User: How does a small protein grip a site that combines an exposed strand edge, aromatic side chains and charged residues? The target is a NIPSNAP domain-containing protein from Sphingomonadales, and the binder is a 67-residue minibinder.

Target sequence: MIFLKAEIAINPGHLEAMLELLETRIFPIMETKGRWRLVGCFVQRTGRLNTIVDLWEMDDYADFAATYAAFREQPDYPEIRVLLDTYVETETLTFMEARGGLIARRENDLWT

Starting binder: MIKIKVNLERTEDSTQLVKEVLASKDYDEAVENAKKKYKGVAVGYAEILYEIKAGLGPKDELKVLVQ

The two are predicted to dock like this:
Amino acid sequence: MIFLKAEIAINPGHLEAMLELLETRIFPIMETKGRWRLVGCFVQRTGRLNTIVDLWEMDDYADFAATYAAFREQPDYPEIRVLLDTYVETETLTFMEARGGLIARRENDLWT
Amino acid sequence: MIKIKVNLERTEDSTQLVKEVLASKDYDEAVENAKKKYKGVAVGYAEILYEIKAGLGPKDELKVLVQ
């Protein structure tokens, strides 16, 4: 069990559009066509503004690799990629382990 | 154009591993070479880095931060 923090710095004026893209297209793809499980999506209120942090759970690094590849294979990936090129300035990836206890997975949690 | 940064833990071989993975022709080469040369966590790093590299567009930048 490993966790991914994706820190996504968004170009000015695109935060809400990026959140909509994540909720309606990207998060469903990663969970249904890949093997990532969304723990949470957060907007930073202090620190770097216009920054989204996604926290993902997955079984191992092979699940990261398989899901990353599956995302690129989706029929709508070219359209999504054009949007990402417009919205995203920088994405910073950090892999983590849970400490001090178990984290309960939410199997039917809906992003809203 | 997206700037992608990946934070990796420094190990004895992290810098060389990153170089070899980024030069690999495909996923199997990156992973099998890592298995032959390095300890188990290095296989995971090869899996991550190869697929991130494979997903880069022509104007994207990748920076691997070995701390």
């Amino acid at each position: 069990m490993i966790f991914l923090k994706a820190e996504i710095a968004i170009n000015p004026g695109h935060l809400e559009a990026m959140l909509e893209l994540l909720e309606t297209r990207i998060f469903p793809i990663m969970e249904t066509k890949g093997r990532w499980r969304l723990v949470g999506c957060f907007v930073q209120r202090t620190g770097r503004l216009n920054t989204i942090v996604d926290l993902w759970e997955m079984d191992d690094y092979a699940d990261f690799a398989a899901t990353y590849a599956a995302f690129r294979e989706q029929p709508d990936y070219p359209e999504i990629r054009v949007l990402l090129d417009t919205y995203v300035e920088t994405e910073t990836l950090t892999f983590m382990e849970a400490r001090g206890g178990l984290i309960a997975r939410r199997e039917n949690d809906l992003w809203t | 154009m997206i700037k992608i940064k990946v934070n990796l833990e420094r190990t004895e071989d992290s810098t060389q591993l990153v170089k070899e993975v980024l030069a690999s022709k495909d996923y199997d080469e990156a992973v099998e070479n890592a298995k032959k040369k390095y300890k188990g966590v290095a296989v995971g790093y090869a899996e991550i880095l190869y697929e991130i590299k494979a997903g880069l567009g022509p104007k994207d930048e990748l920076k691997v931060l070995v701390q």

Reply: It has to replace the water it displaces, offering hydrogen bonds to the backbone, nonpolar surface to the rings and partners to the charges. The starting binder pairs its first strand with target residues E89 to L93 and lays its third helix against target Y61, F64 and Y68. All structures and outcomes here come from computed predictions, not from measurements.

User: What is your verdict on G55S: a help, a hindrance, or neither?

Reply: A predicted help. Binder G55, in the third helix, makes a backbone hydrogen bond with target R81. Serine keeps that bond and adds contact with target Y68, while binder N7 settles against target T94. A small side chain probably fills space that glycine leaves empty. This design becomes the parent sequence, on which further substitutions are made.

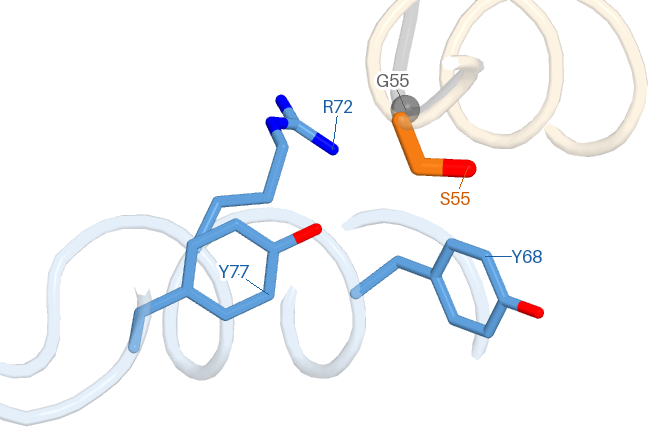
G55S is shown with the old residue in gray, the new one in orange, and target Y68, R72 and Y77 in blue. Each close-up shows one of several predicted models, with close polar atoms joined by dashes; the discussion ignores those that don't recur across predictions.

User: Any binding benefit from I4L?

Reply: None. It's a predicted liability. Binder I4, in the first strand, only grazes target E91, whereas leucine rests against E91 and L93. However, binder N7 loses its packing against target T94, and binder Y27 loses target A65. Accommodating leucine's different shape may shift the binder, so more local contact need not mean a better fit. The parent sequence keeps I4.

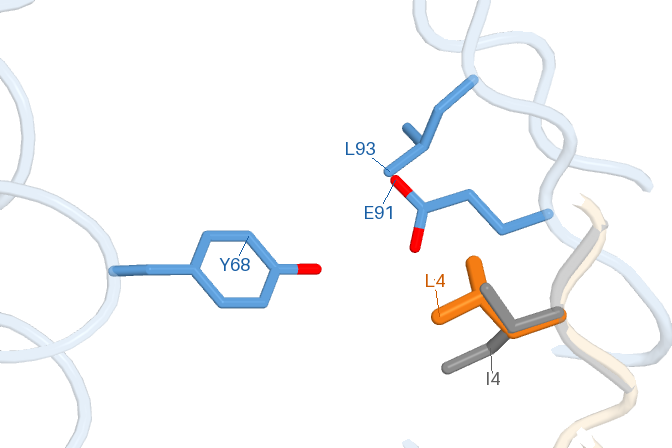
I4L is shown with target Y68, E91 and L93.

User: Which better describes the I2V design: a stronger binder than the parent sequence, or a weaker one?

Reply: A far weaker one, by prediction. Near the start of the first strand, binder I2 nestles against target L84, D85 and V88. Valine, one carbon shorter, reaches only V88. This largely nonpolar patch seems to need isoleucine's reach, and I2 stays.

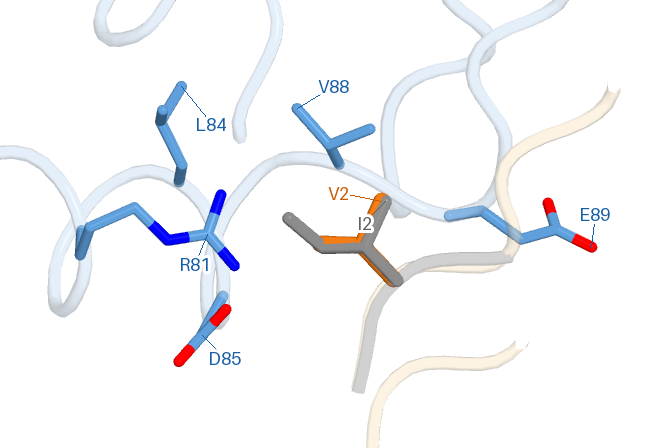
I2V is shown with target R81, L84, D85, V88 and E89.

User: Is I48V a help, a hindrance, or neither?

Reply: A help, as modelled. Binder position 48, in the third helix, sits against target Y61, F64 and F95 with either side chain, so the contacts alone don't explain the gain. Valine may fit this aromatic cluster with less crowding. V48 joins the parent sequence.

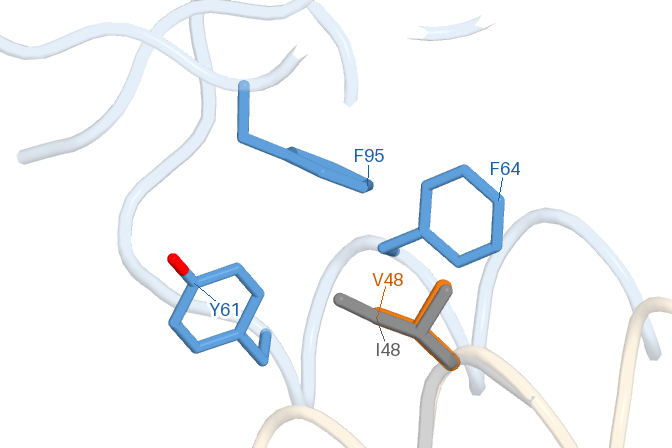
I48V is shown with target Y61, F64 and F95.

User: Does D60H bring any binding benefit?

Reply: No, it's expected to weaken binding. Binder D60, in a loop, forms a salt bridge with target R81, although it also lies near the negative target D85. Histidine touches R81 and hydrogen-bonds to D85, but gives up the salt bridge. Binder I2 also loses target L84 and V88, and binder K3 loses target T90. These losses apparently outweigh any relief from repulsion, so D60 stays.

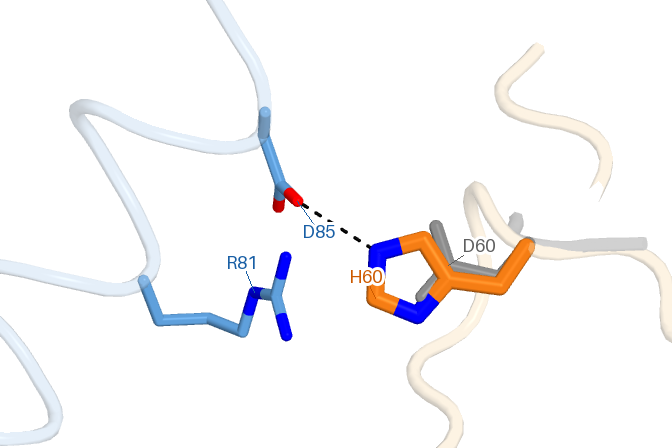
D60H is shown with target R81 and D85.

User: With K3L, K5E and A54V together, is the design stronger or weaker than the parent sequence?

Reply: Far weaker in the prediction, which cannot place it reliably on the target. In the parent sequence, binder K3 and K5 pair through their backbones with the target strand and lie over T90, with K5 also reaching T92. Binder A54, in the third helix, skims target R72. Removing both lysines and adding a glutamate near target E89 and E91 could create repulsion, but no single substitution can be blamed. None is kept.

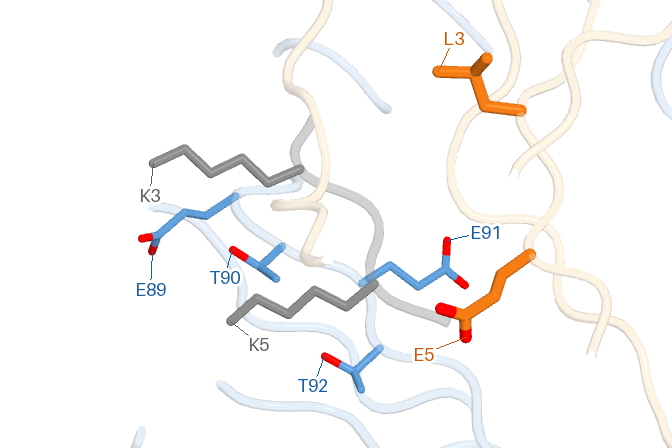
K3L and K5E are laid onto the earlier design's pose, with target E89, T90, E91 and T92.

User: How would you judge V6F: help, hindrance, or neither?

Reply: A large predicted hindrance. Binder V6, in the first strand, hardly reaches target L93, while phenylalanine presses against L93 and F95. Meanwhile, binder I52 loses target Y68. Binder S55, which in the current parent sequence hydrogen-bonds to target R72, trades that for a backbone bond with R81. The ring may wedge the third helix out of position. V6 stays.

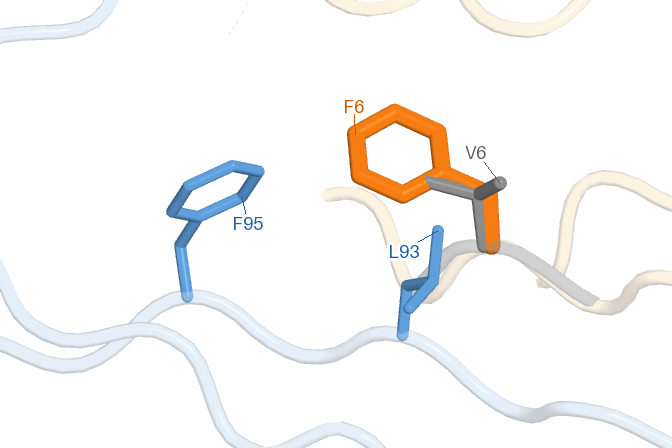
V6F is shown with target L93 and F95.

User: Any binding benefit from I4V?

Reply: No benefit and no harm are predicted. Like isoleucine, valine at this strand position only brushes target E91. Binder Y27 again loses target A65, which suggests that this loss alone doesn't account for the I4L result. Valine and isoleucine both branch at the beta carbon, a shape that suits strands and that leucine lacks. The parent sequence retains I4.

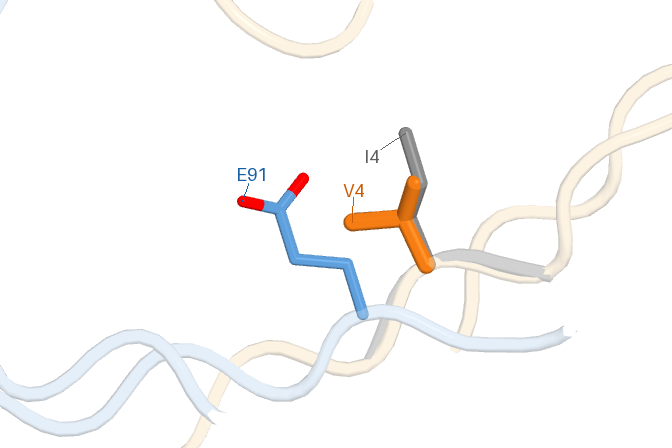
I4V is shown with target E91.

User: Does G44L make a stronger binder or a weaker one?

Reply: A much weaker one, as computed, with no dependable bound arrangement. Binder G44, in the third helix, lies just within reach of target Y61. Having no side chain probably lets the helix approach closely there, and leucine may collide with the target or disturb the binder's own fold. G44 stays.

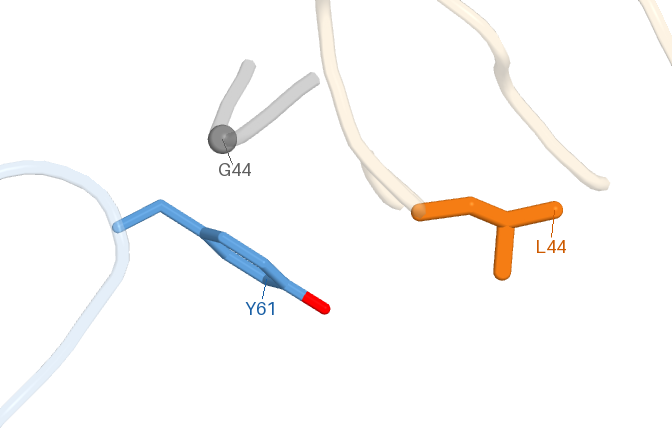
G44L is laid onto the earlier design's pose, with target Y61.

User: What is your verdict on K5I, E9P and V66F together?

Reply: A predicted help. Binder I5 keeps lysine's contacts with target T90 and T92 and its backbone bonds to E91 and L93. Binder positions 9, in a loop, and 66, in the second strand, have no lasting target contact before or after. Binder N7 loses its packing against target T94, and binder E51 its backbone bond with target R72, so the contacts don't explain the gain. Proline might stiffen the loop, or phenylalanine improve internal packing, but this design can't separate the effects. All three enter the parent sequence.

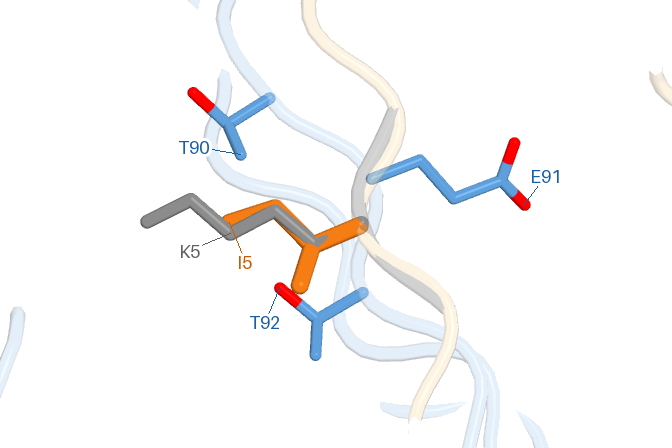
K5I is shown with target T90, E91 and T92.

User: Is there a binding benefit from S14V?

Reply: Yes, a predicted benefit. Binder position 14, in the first helix, makes no consistent target contact as serine or valine, yet binder E51 regains its backbone bond with target R72. The effect is presumably indirect, perhaps through firmer packing within the binder. V14 is carried forward.

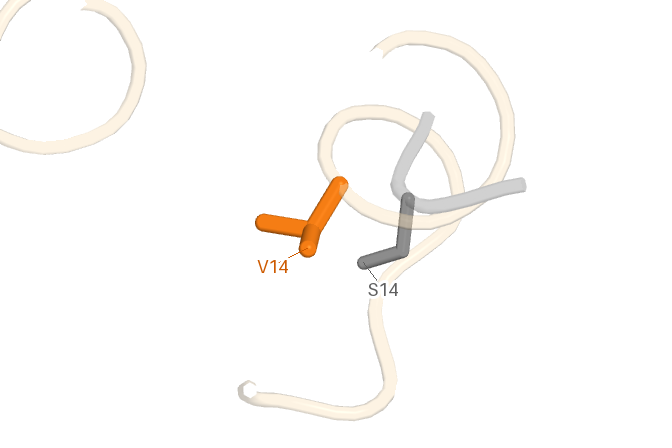
S14V is shown, with no target residue close enough to be drawn.

User: Which describes A54R better: stronger than the parent sequence, or weaker?

Reply: Neither; it's predicted to bind about equally. Alanine at binder position 54 scarcely meets target R72, and arginine brings a like charge close to it. Binder I2 trades target V88 for R81, binder I4 gains target L93, and binder E51 loses its backbone bond with target R72. The gains and losses may cancel. A54 stays.

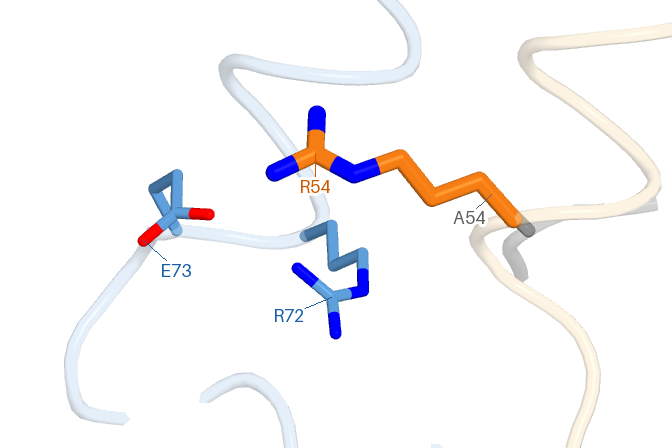
A54R is shown with target R72 and E73.

User: Does the reversal I5K help, hinder, or do neither?

Reply: Neither, really, in the prediction. Both residues lie across target T90 and T92 and make the same backbone bonds to E91 and L93. This suggests that the earlier joint gain owes more to E9P, V66F or both than to K5I. The parent sequence keeps I5.

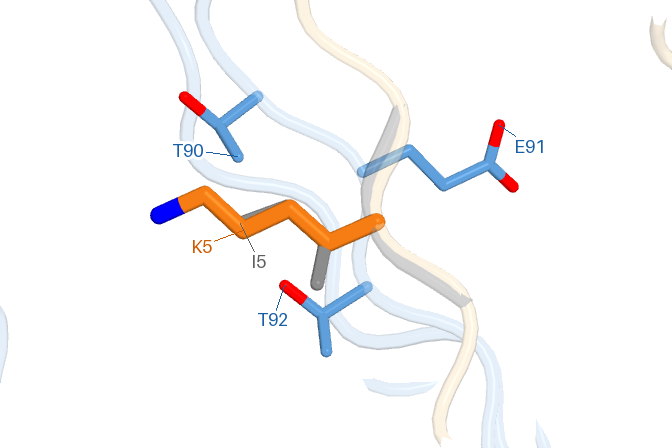
I5K is shown with target T90, E91 and T92.

User: Any binding benefit from A23E?

Reply: No benefit and no harm, as modelled. Binder position 23, in the first helix, doesn't steadily engage the target with either residue, and the new charge probably faces solvent. A23 stays.

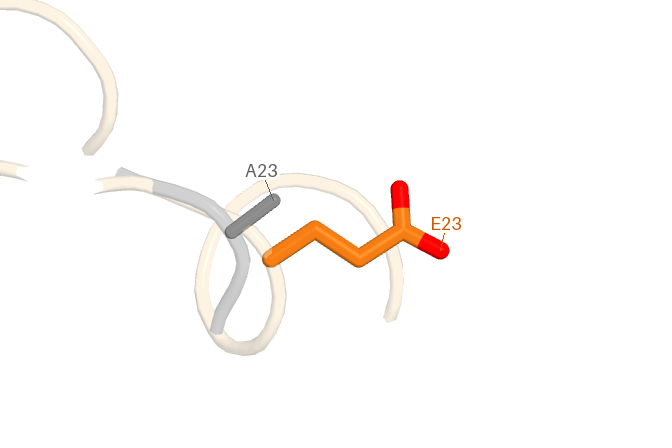
A23E is shown, with no target residue near enough to appear.

User: Is the V48I design a stronger binder than the parent sequence, or a weaker one?

Reply: A weaker one, by prediction. Binder position 48 again meets target Y61, F64 and F95 either way. The preference for valine now holds in both directions and in different sequence backgrounds, supporting the inference that space here is tight. V48 stays.

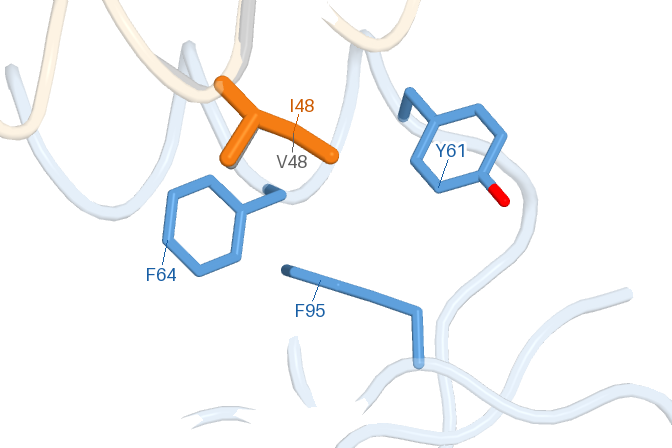
V48I is shown with target Y61, F64 and F95.

User: Are T11K, Y45M and A54R together a help, a hindrance, or neither?

Reply: A predicted hindrance. Binder loop position 11 has no regular target contact either way. In the third helix, methionine at 45 touches target Y61 as tyrosine does, R54 presses against the like-charged target R72, and binder E47 loses target A62. Since A54R alone is about neutral, losing the aromatic ring at 45 is a plausible cause, though T11K or the combination could be responsible. None is kept.

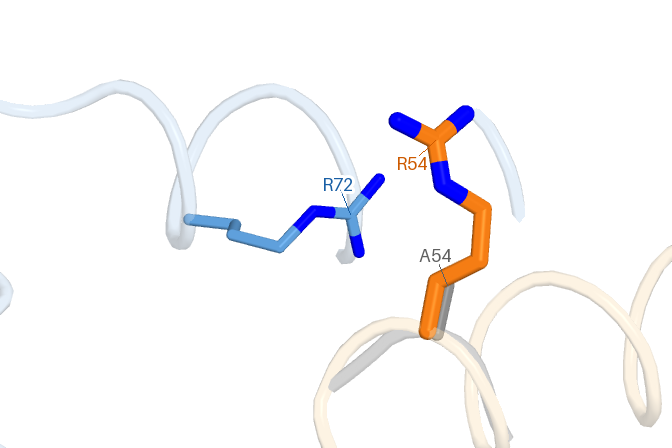
A54R is shown with target R72.

User: Which design is best overall?

Reply: The one carrying K5I, E9P, S14V, I48V, G55S and V66F. It is predicted to bind far better than the starting binder, and its interface is modelled with confidence.

Final binder: MIKIIVNLPRTEDVTQLVKEVLASKDYDEAVENAKKKYKGVAVGYAEVLYEIKASLGPKDELKVLFQ

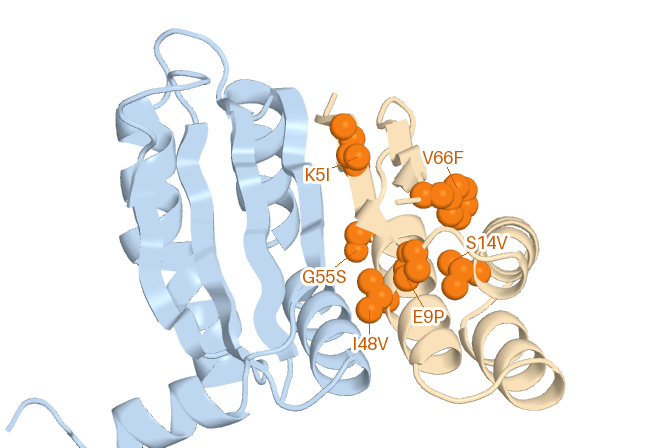
The final complex shows the target in pale blue and the binder in pale orange, with side chains that differ from the start as orange spheres.

User: So what does this target want from a binder?

Reply: The predictions favor a strand whose backbone at binder positions 3, 5 and 7 pairs with target E89, E91 and L93. Binder position 2 does better with isoleucine than valine against target L84, D85 and V88. Binder position 4 accepts either of those, and position 5 accepts lysine or isoleucine.

Along the binder's third helix, they favor G44 near target Y61, a compact V48 against target Y61, F64 and F95, and a small polar S55 by target Y68 and R72. The best design also retains binder Y45 against target Y61, binder I52 against target F64 and Y68, and salt bridges from binder E51 and D60 to target R72 and R81, respectively. Positions away from the interface, such as binder 14, can contribute too.

The predictions disfavor bulk at binder positions 6 and 44, leucine at 4, isoleucine at 48, and trading the D60 salt bridge for histidine. Making the binder's strand more negative beside the target's glutamates may also be risky, though that evidence comes only from combined substitutions.